The surface this binder covers on the head fiber protein is made of loops, which bring aromatic and aliphatic side chains together with polar and charged ones. The binder, a 66-residue minibinder, meets it with two helices and a loop.

The target's sequence is MASKNGMFMHKGKPASIKEGLWWEEHCIRRQGGYDLDISNLPASFRWLPKGAVLAFNTENGMAMVVKTAKVYEAAEAGATTLKIEANDLIAVGDVIGGATISAISTEDGVSTLTVSTLEAAVEQGAVIADANAKGIILGLAYETTDLQDNDYPQVTPTLQAFEIEENTLPYPVNDDIKAGLGALHQFKIK

The starting binder's sequence is DSDFRMSQVELLDLIWEMAGRDADRMLRVRDALVERAGYKPKGPLEEYSREEVIRFLRVVIEVLNQ

Modelled complex:
């Protein structure tokens, strides 16, 4: 048994990880856990934080991260440049807000994306998402998960959560995502 | 009569138990509550009226007996 040294080799979770807050006493998790499909995550992505949005499929037991980003300044339909608040989910090749990202340049917390032509204007502060936001069943990651050296990590999405503090979520959400989380997820009114 | 007034959290906890703690059943009930009974979430300690609770639980029973 080599457990004593192996237990202490793993680095702990960085204190900087933003974790969503909600009323834990009455939170209900989807039992059994889901295998996380990491294929949409950047290769360097290590910590999936509590409160990340998950789309999951009860038929195959798989979950995938819903990618979101907040628009930094307005952009018109037809634009090929889009600025977002920097976000560790977003990578070249992603389709976010219906536009395919071909290049990313980040400076001072703002990412300038080169995109396929925008089909519709976006407002400053709008939250855009990938296609996973339209998943039939959405939940929030119940706990922060270390993905290092784990090609098939297990995640547990919420079924029910009360008093969700939107400003504490690690990634932004929009009305479509709130609708997809559904009536068992109540966002704190402030 | 006040026995049928319930907070949101009490109501949803009861419904969860009625669904046998089965997530798929709970989702079917959630959808039916929204579509058929006019359920709208509120703060977890805010109460639904007796009339609302009766309406909600009638729909829950109908769905779970299907």
């Amino acid at each position: 048994m080599a457990s004593k040294n192996g237990m202490f080799m793993h680095k702990g979770k960085p204190a900087s990880i933003k974790e969503g807050l909600w009323w834990e006493e009455h939170c209900i998790r989807r039992q059994g856990g889901y295998d996380l499909d990491i294929s949409n995550l950047p290769a360097s992505f290590r910590w999936l934080p509590k409160g990340a949005v998950l789309a999951f499929n009860t038929e195959n037991g798989m979950a995938m991260v819903v990618k979101t980003a907040k628009v930094y300044e307005a952009a018109e339909a037809g634009a090929t440049t889009l600025k977002i608040e920097a976000n560790d989910l977003i990578a070249v090749g992603d389709v976010i807000g219906g536009a395919t990202i071909s290049a990313i340049s980040t400076e001072d917390g703002v990412s300038t994306l080169t995109v396929s032509t925008l089909e519709a204007a976006v407002e400053q502060g709008a939250v855009i998402a990938d296609a996973n936001a339209k998943g039939i069943i959405l939940g929030l990651a119940y706990e922060t998960t270390d993905l290092q050296d784990n090609d098939y990590p297990q995640v547990t999405p919420t079924l029910q959560a009360f008093e969700i503090e939107e400003n504490t979520l690690p990634y932004p959400v929009n009305d479509d995502i709130k609708a997809g989380l559904g009536a068992l997820h109540q966002f704190k009114i402030k | 009569d006040s026995d049928f007034r319930m907070s949101q959290v009490e109501l949803l906890d009861l419904i969860w138990e009625m669904a046998g703690r089965d997530a798929d059943r709970m989702l079917r009930v959630r959808d039916a509550l929204v579509e058929r009974a006019g359920y709208k979430p509120k703060g977890p300690l805010e109460e639904y009226s007796r009339e609302e609770v009766i309406r909600f639980l009638r729909v829950v029973i109908e769905v779970l007996n299907q």

All structures and outcomes here come from computation, and none has been measured. Each trial is compared with the reference, the best design so far, and replacements always refer to binder residues.

What does L27F/R30M do, where the second helix sets Leu27 against the target's Leu159 and Arg30 against its Ala183 and Leu184? The variant is predicted to bind far more weakly, and no reliable placement is found for it. A phenylalanine ring may be too bulky here, but its effect cannot be separated from the methionine's.

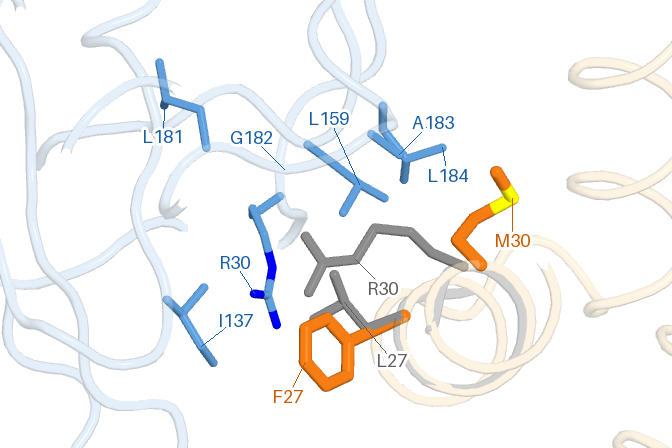
L27F/R30M overlaid on the reference pose near target Arg30, Ile137, Leu159, Ala183 and Leu184, with old side chains gray, new ones orange and target residues blue. In every panel, a dashed line is a polar contact in that particular model; only those that persist from model to model count as bonds in the text.

And R30S alone, which shortens the side chain lying on target Ala183 and Leu184? This is computed to be favorable, and it becomes the reference. Serine keeps only the contact with Leu184. A long, charged arginine probably costs more than it contributes beside these nonpolar residues.

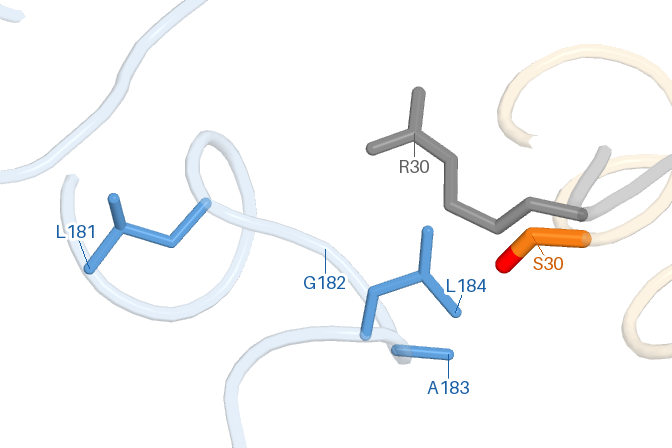
R30S beside target Leu181, Gly182, Ala183 and Leu184.

How does the first helix take Q8R, given that Gln8 rests on target Phe162 and hydrogen-bonds to Gln186? Predicted binding is much weaker, and the binder's position becomes uncertain. Extra length and a positive charge seem ill suited to this spot beside the aromatic ring.

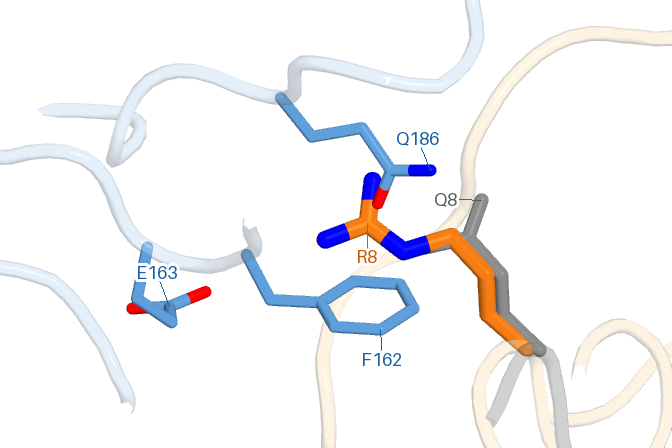
Q8R overlaid on the reference pose, with target Phe162, Glu163 and Gln186.

What follows from P41L, in the binder's loop, where proline touches target Ala183 and Gln186? Predicted binding is essentially unchanged, so the reference stays. Leucine meets the same residues, suggesting that either modest nonpolar side chain can serve.

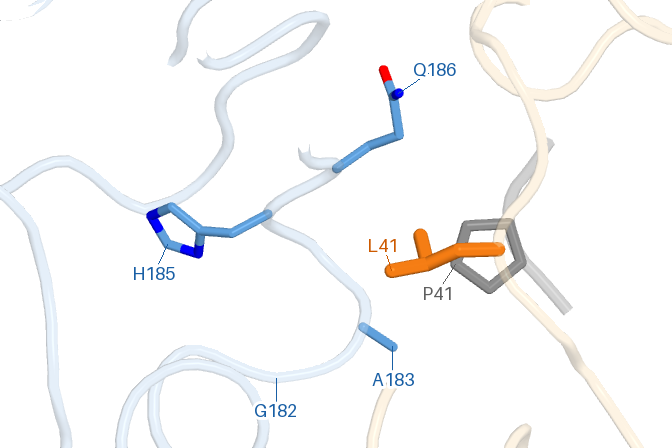
P41L beside target Gly182, Ala183, His185 and Gln186.

Suppose we make D24R/K42R/L45K, when Asp24 forms a salt bridge with target Arg30, Lys42 grazes Gln186 and Leu45 lies on Trp23? The combination is computed to be strongly unfavorable, and the binder sits differently. Its Arg24 now touches target Ile136, Arg42 makes a backbone hydrogen bond with His26, and Lys45 has no lasting partner. Reversing the salt bridge's charge and giving up a nonpolar contact could each contribute.

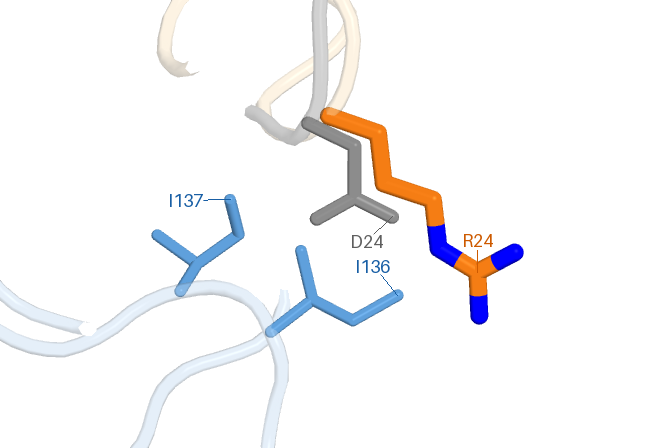
D24R near target Ile136 and Ile137, with the earlier binder overlaid on the new pose.

What about V9T/D13Y/S30V? In the reference, Val9 nestles among target Trp23, His26 and Phe162, Asp13 just brushes His26, and Ser30 meets Leu184. This variant is predicted to bind far more weakly and has no dependable pose. Threonine may bring an unwelcome hydroxyl among the rings, or tyrosine may crowd them, though the valine at 30 could also be responsible.

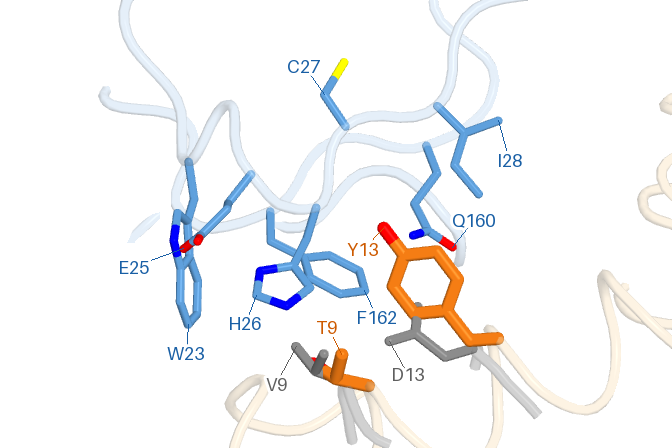
V9T and D13Y among target Trp23, His26, Ile28, Gln160 and Phe162.

How does W16I/P41L fare, with Trp16 spanning target Ile28 and Leu159, and Pro41 on Ala183 and Gln186? Predicted binding weakens sharply. Ile16 reaches only Ile28, while binder Ala23 and Met26 lose Leu159 and the Asp24 salt bridge disappears. Leu41 now touches target Gln160, Phe162, Leu184 and Gln186, with a backbone-to-backbone hydrogen bond to Ala183. Since P41L alone was neutral, losing the ring at 16 is the likelier cause.

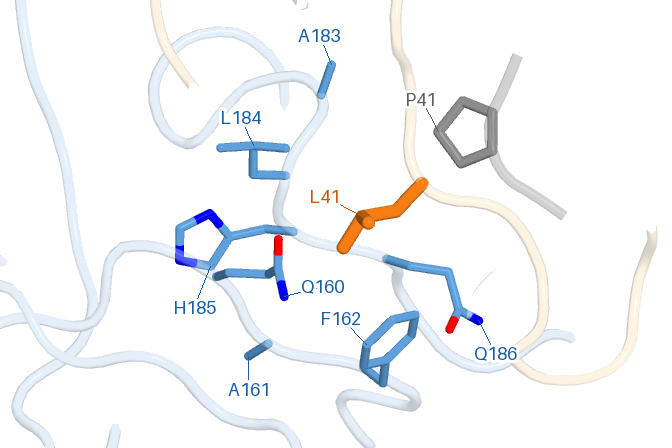
P41L with target Gln160, Phe162, Ala183, Leu184 and Gln186.

Now take Q8L/W16Y/P41L: what happens when those same positions change along with Gln8, the partner of target Phe162 and Gln186? The design is predicted to bind more tightly, and all three replacements enter the reference. Leu8 gives up the hydrogen bond but stays on Phe162, Tyr16 spans Ile28 and Leu159, and Leu41 keeps proline's partners. Binder Tyr39 also gains a hydrogen bond to the backbone of Ala183. Leucine plausibly suits the phenyl ring, and tyrosine preserves aromatic reach, but no single replacement can claim the gain.

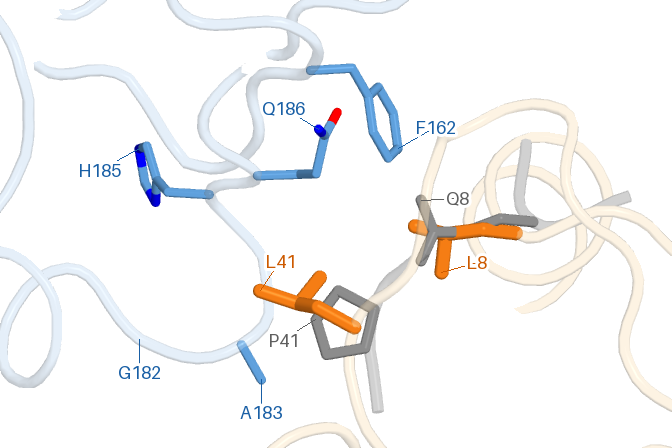
Q8L and P41L near target Phe162, Ala183, His185 and Gln186.

Does K42A matter, when this loop lysine only skims target Gln186? It is computed to be unfavorable. Alanine skims the same residue, so the contacts do not explain the loss.

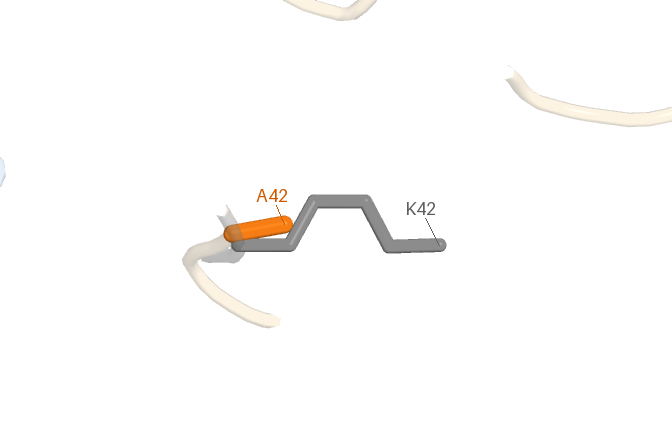
K42A, with no target residue close enough to be drawn.

What comes of Y16W/S30R/L41A, where Tyr16 covers target Ile28 and Leu159, Ser30 touches Leu184, and Leu41 meets Ala183 and Gln186? Binding is predicted to be much weaker, with no trustworthy arrangement of the complex. Restoring arginine undoes an earlier gain and alanine may leave a gap, but the loss cannot be divided among the three.

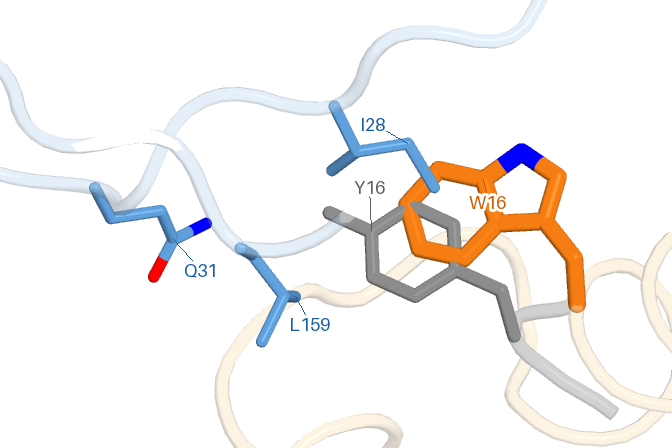
Y16W beside target Ile28, Gln31 and Leu159.

How about V9E/L45D, with Val9 against target His26 and Phe162, and Leu45 against Trp23? The pair is computed to be highly unfavorable, and the binder finds no settled position. Both replacements put a carboxylate where a nonpolar group covered a ring, and shielding such charges from water is probably costly.

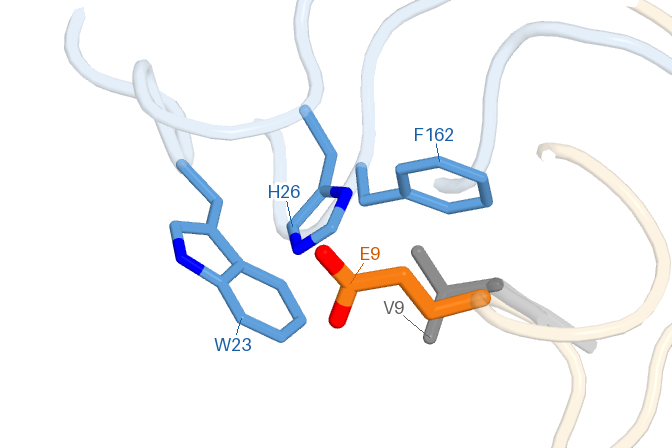
V9E overlaid on the reference pose, with target Trp23, His26 and Phe162.

What is the effect of K40E, a charge reversal at a loop position with no persistent target contact? Predicted binding hardly moves, and the reference is kept. Glutamate finds no partner either, which presumably explains the indifference.

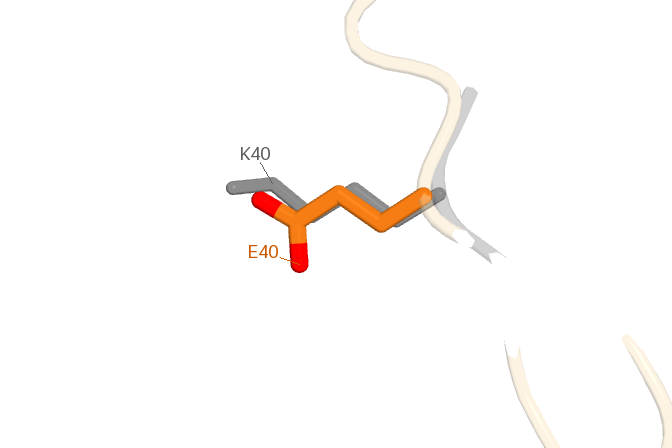
K40E, with no target residue near enough to appear.

What of V9I/Y39W, which enlarges both the valine on target His26 and Phe162 and the tyrosine that lies on Ala183 and hydrogen-bonds to its backbone? The result is predicted to bind far more weakly. Ile9 adds a contact with target Trp23, but Trp39 scarcely reaches Ala183 and lacks the hydrogen bond, and binder Asp13 loses its bond to His26. Those lost bonds may outweigh the added packing.

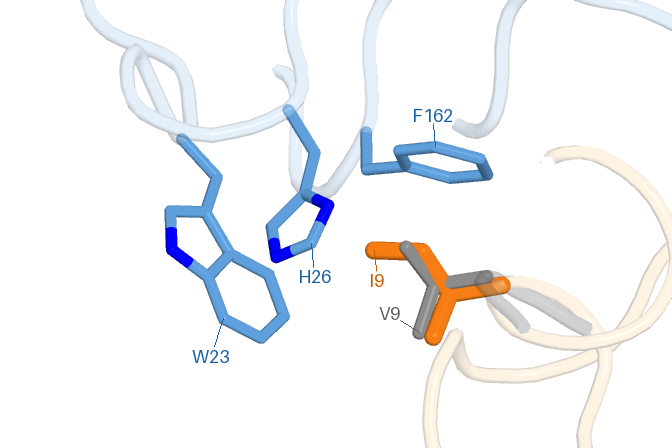
V9I among target Trp23, His26 and Phe162.

Where does D13N/R21Q lead, given that Asp13 hydrogen-bonds to target His26 and Arg21, in a loop, has no regular partner? Tighter binding is predicted, and both replacements join the reference. Asn13 bonds to Gln160 as well as His26, while Gln21 remains without a steady contact. An amide can both donate and accept hydrogen bonds, which makes asparagine the likelier contributor, although it is not tested alone.

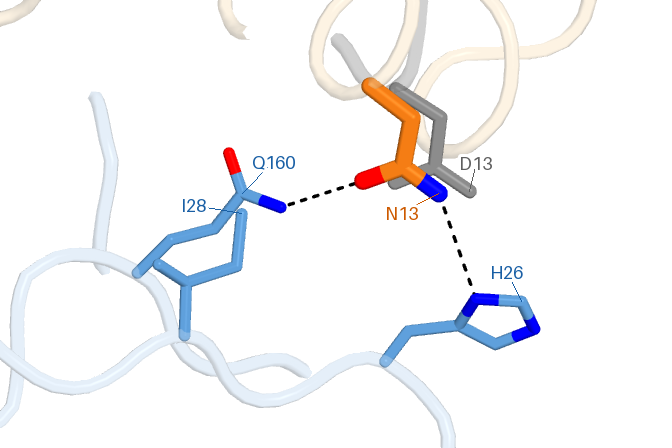
D13N beside target His26, Ile28 and Gln160.

What does A23Y/M26H/L41W bring? Binder Ala23 touches target Arg30 and Leu159, Met26 lies across Leu159 and Leu184, and Leu41 meets Ala183 and Gln186. The set is computed to be very unfavorable, leaving the pose unresolved. Rings may not fit where smaller or more flexible side chains sat, and histidine also brings polarity between the leucines.

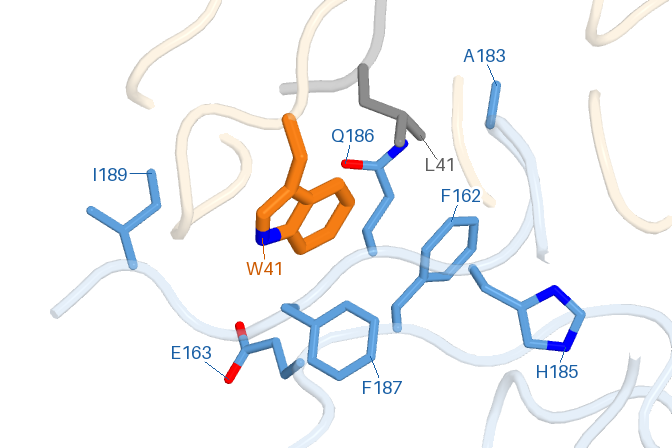
L41W near target Phe162, Ala183, His185, Gln186 and Phe187.

And L41F by itself, at that contact with target Ala183 and Gln186? It is predicted to bind much more weakly, and no convincing complex emerges. Since proline and leucine are both accommodated, a large, rigid aromatic ring probably exceeds the available room.

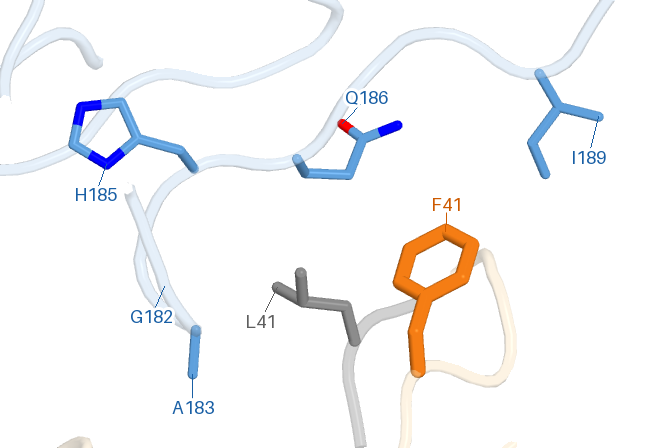
L41F overlaid on the reference pose, with target Gly182, Ala183, His185, Gln186 and Ile189.

The best design overall is therefore the reference carrying Q8L/D13N/W16Y/R21Q/R30S/P41L. Its interface is modelled with confidence, and it is predicted to bind far more tightly than the starting binder.

Its sequence is DSDFRMSLVELLNLIYEMAGQDADRMLRVSDALVERAGYKLKGPLEEYSREEVIRFLRVVIEVLNQ

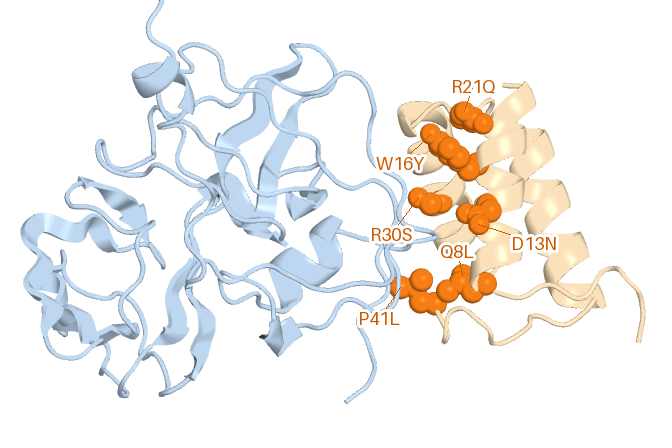
The final complex, with the target pale blue, the binder pale orange and side chains that differ from the start as orange spheres.

What, then, does this target want? On the binder's first helix, the predictions favor aliphatic side chains at 8, 9 and 12 around target Phe162, an amide at 13 for His26 and Gln160, and an aromatic ring at 16 across Ile28 and Leu159. On the second helix, the favored design sets Ala23, Met26 and Leu27 against target Leu159, keeps an acid at 24 for target Arg30, and has a small serine at 30 beside Leu184. In the loop, it holds Tyr39 to the backbone of target Ala183, uses a modest nonpolar residue at 41, and covers Trp23 with Pro44 and Leu45. Lysine is preferred to alanine at 42, for unclear reasons, while 40 accepts either charge.

The predictions argue most directly against arginine at binder positions 8 and 30 and phenylalanine at 41. With less certainty, because these replacements come in groups, they also discourage charges at 9 and 45, a positive charge at 24, loss of the ring at 16, tryptophan at 39, and rings at 23, 26 and 27.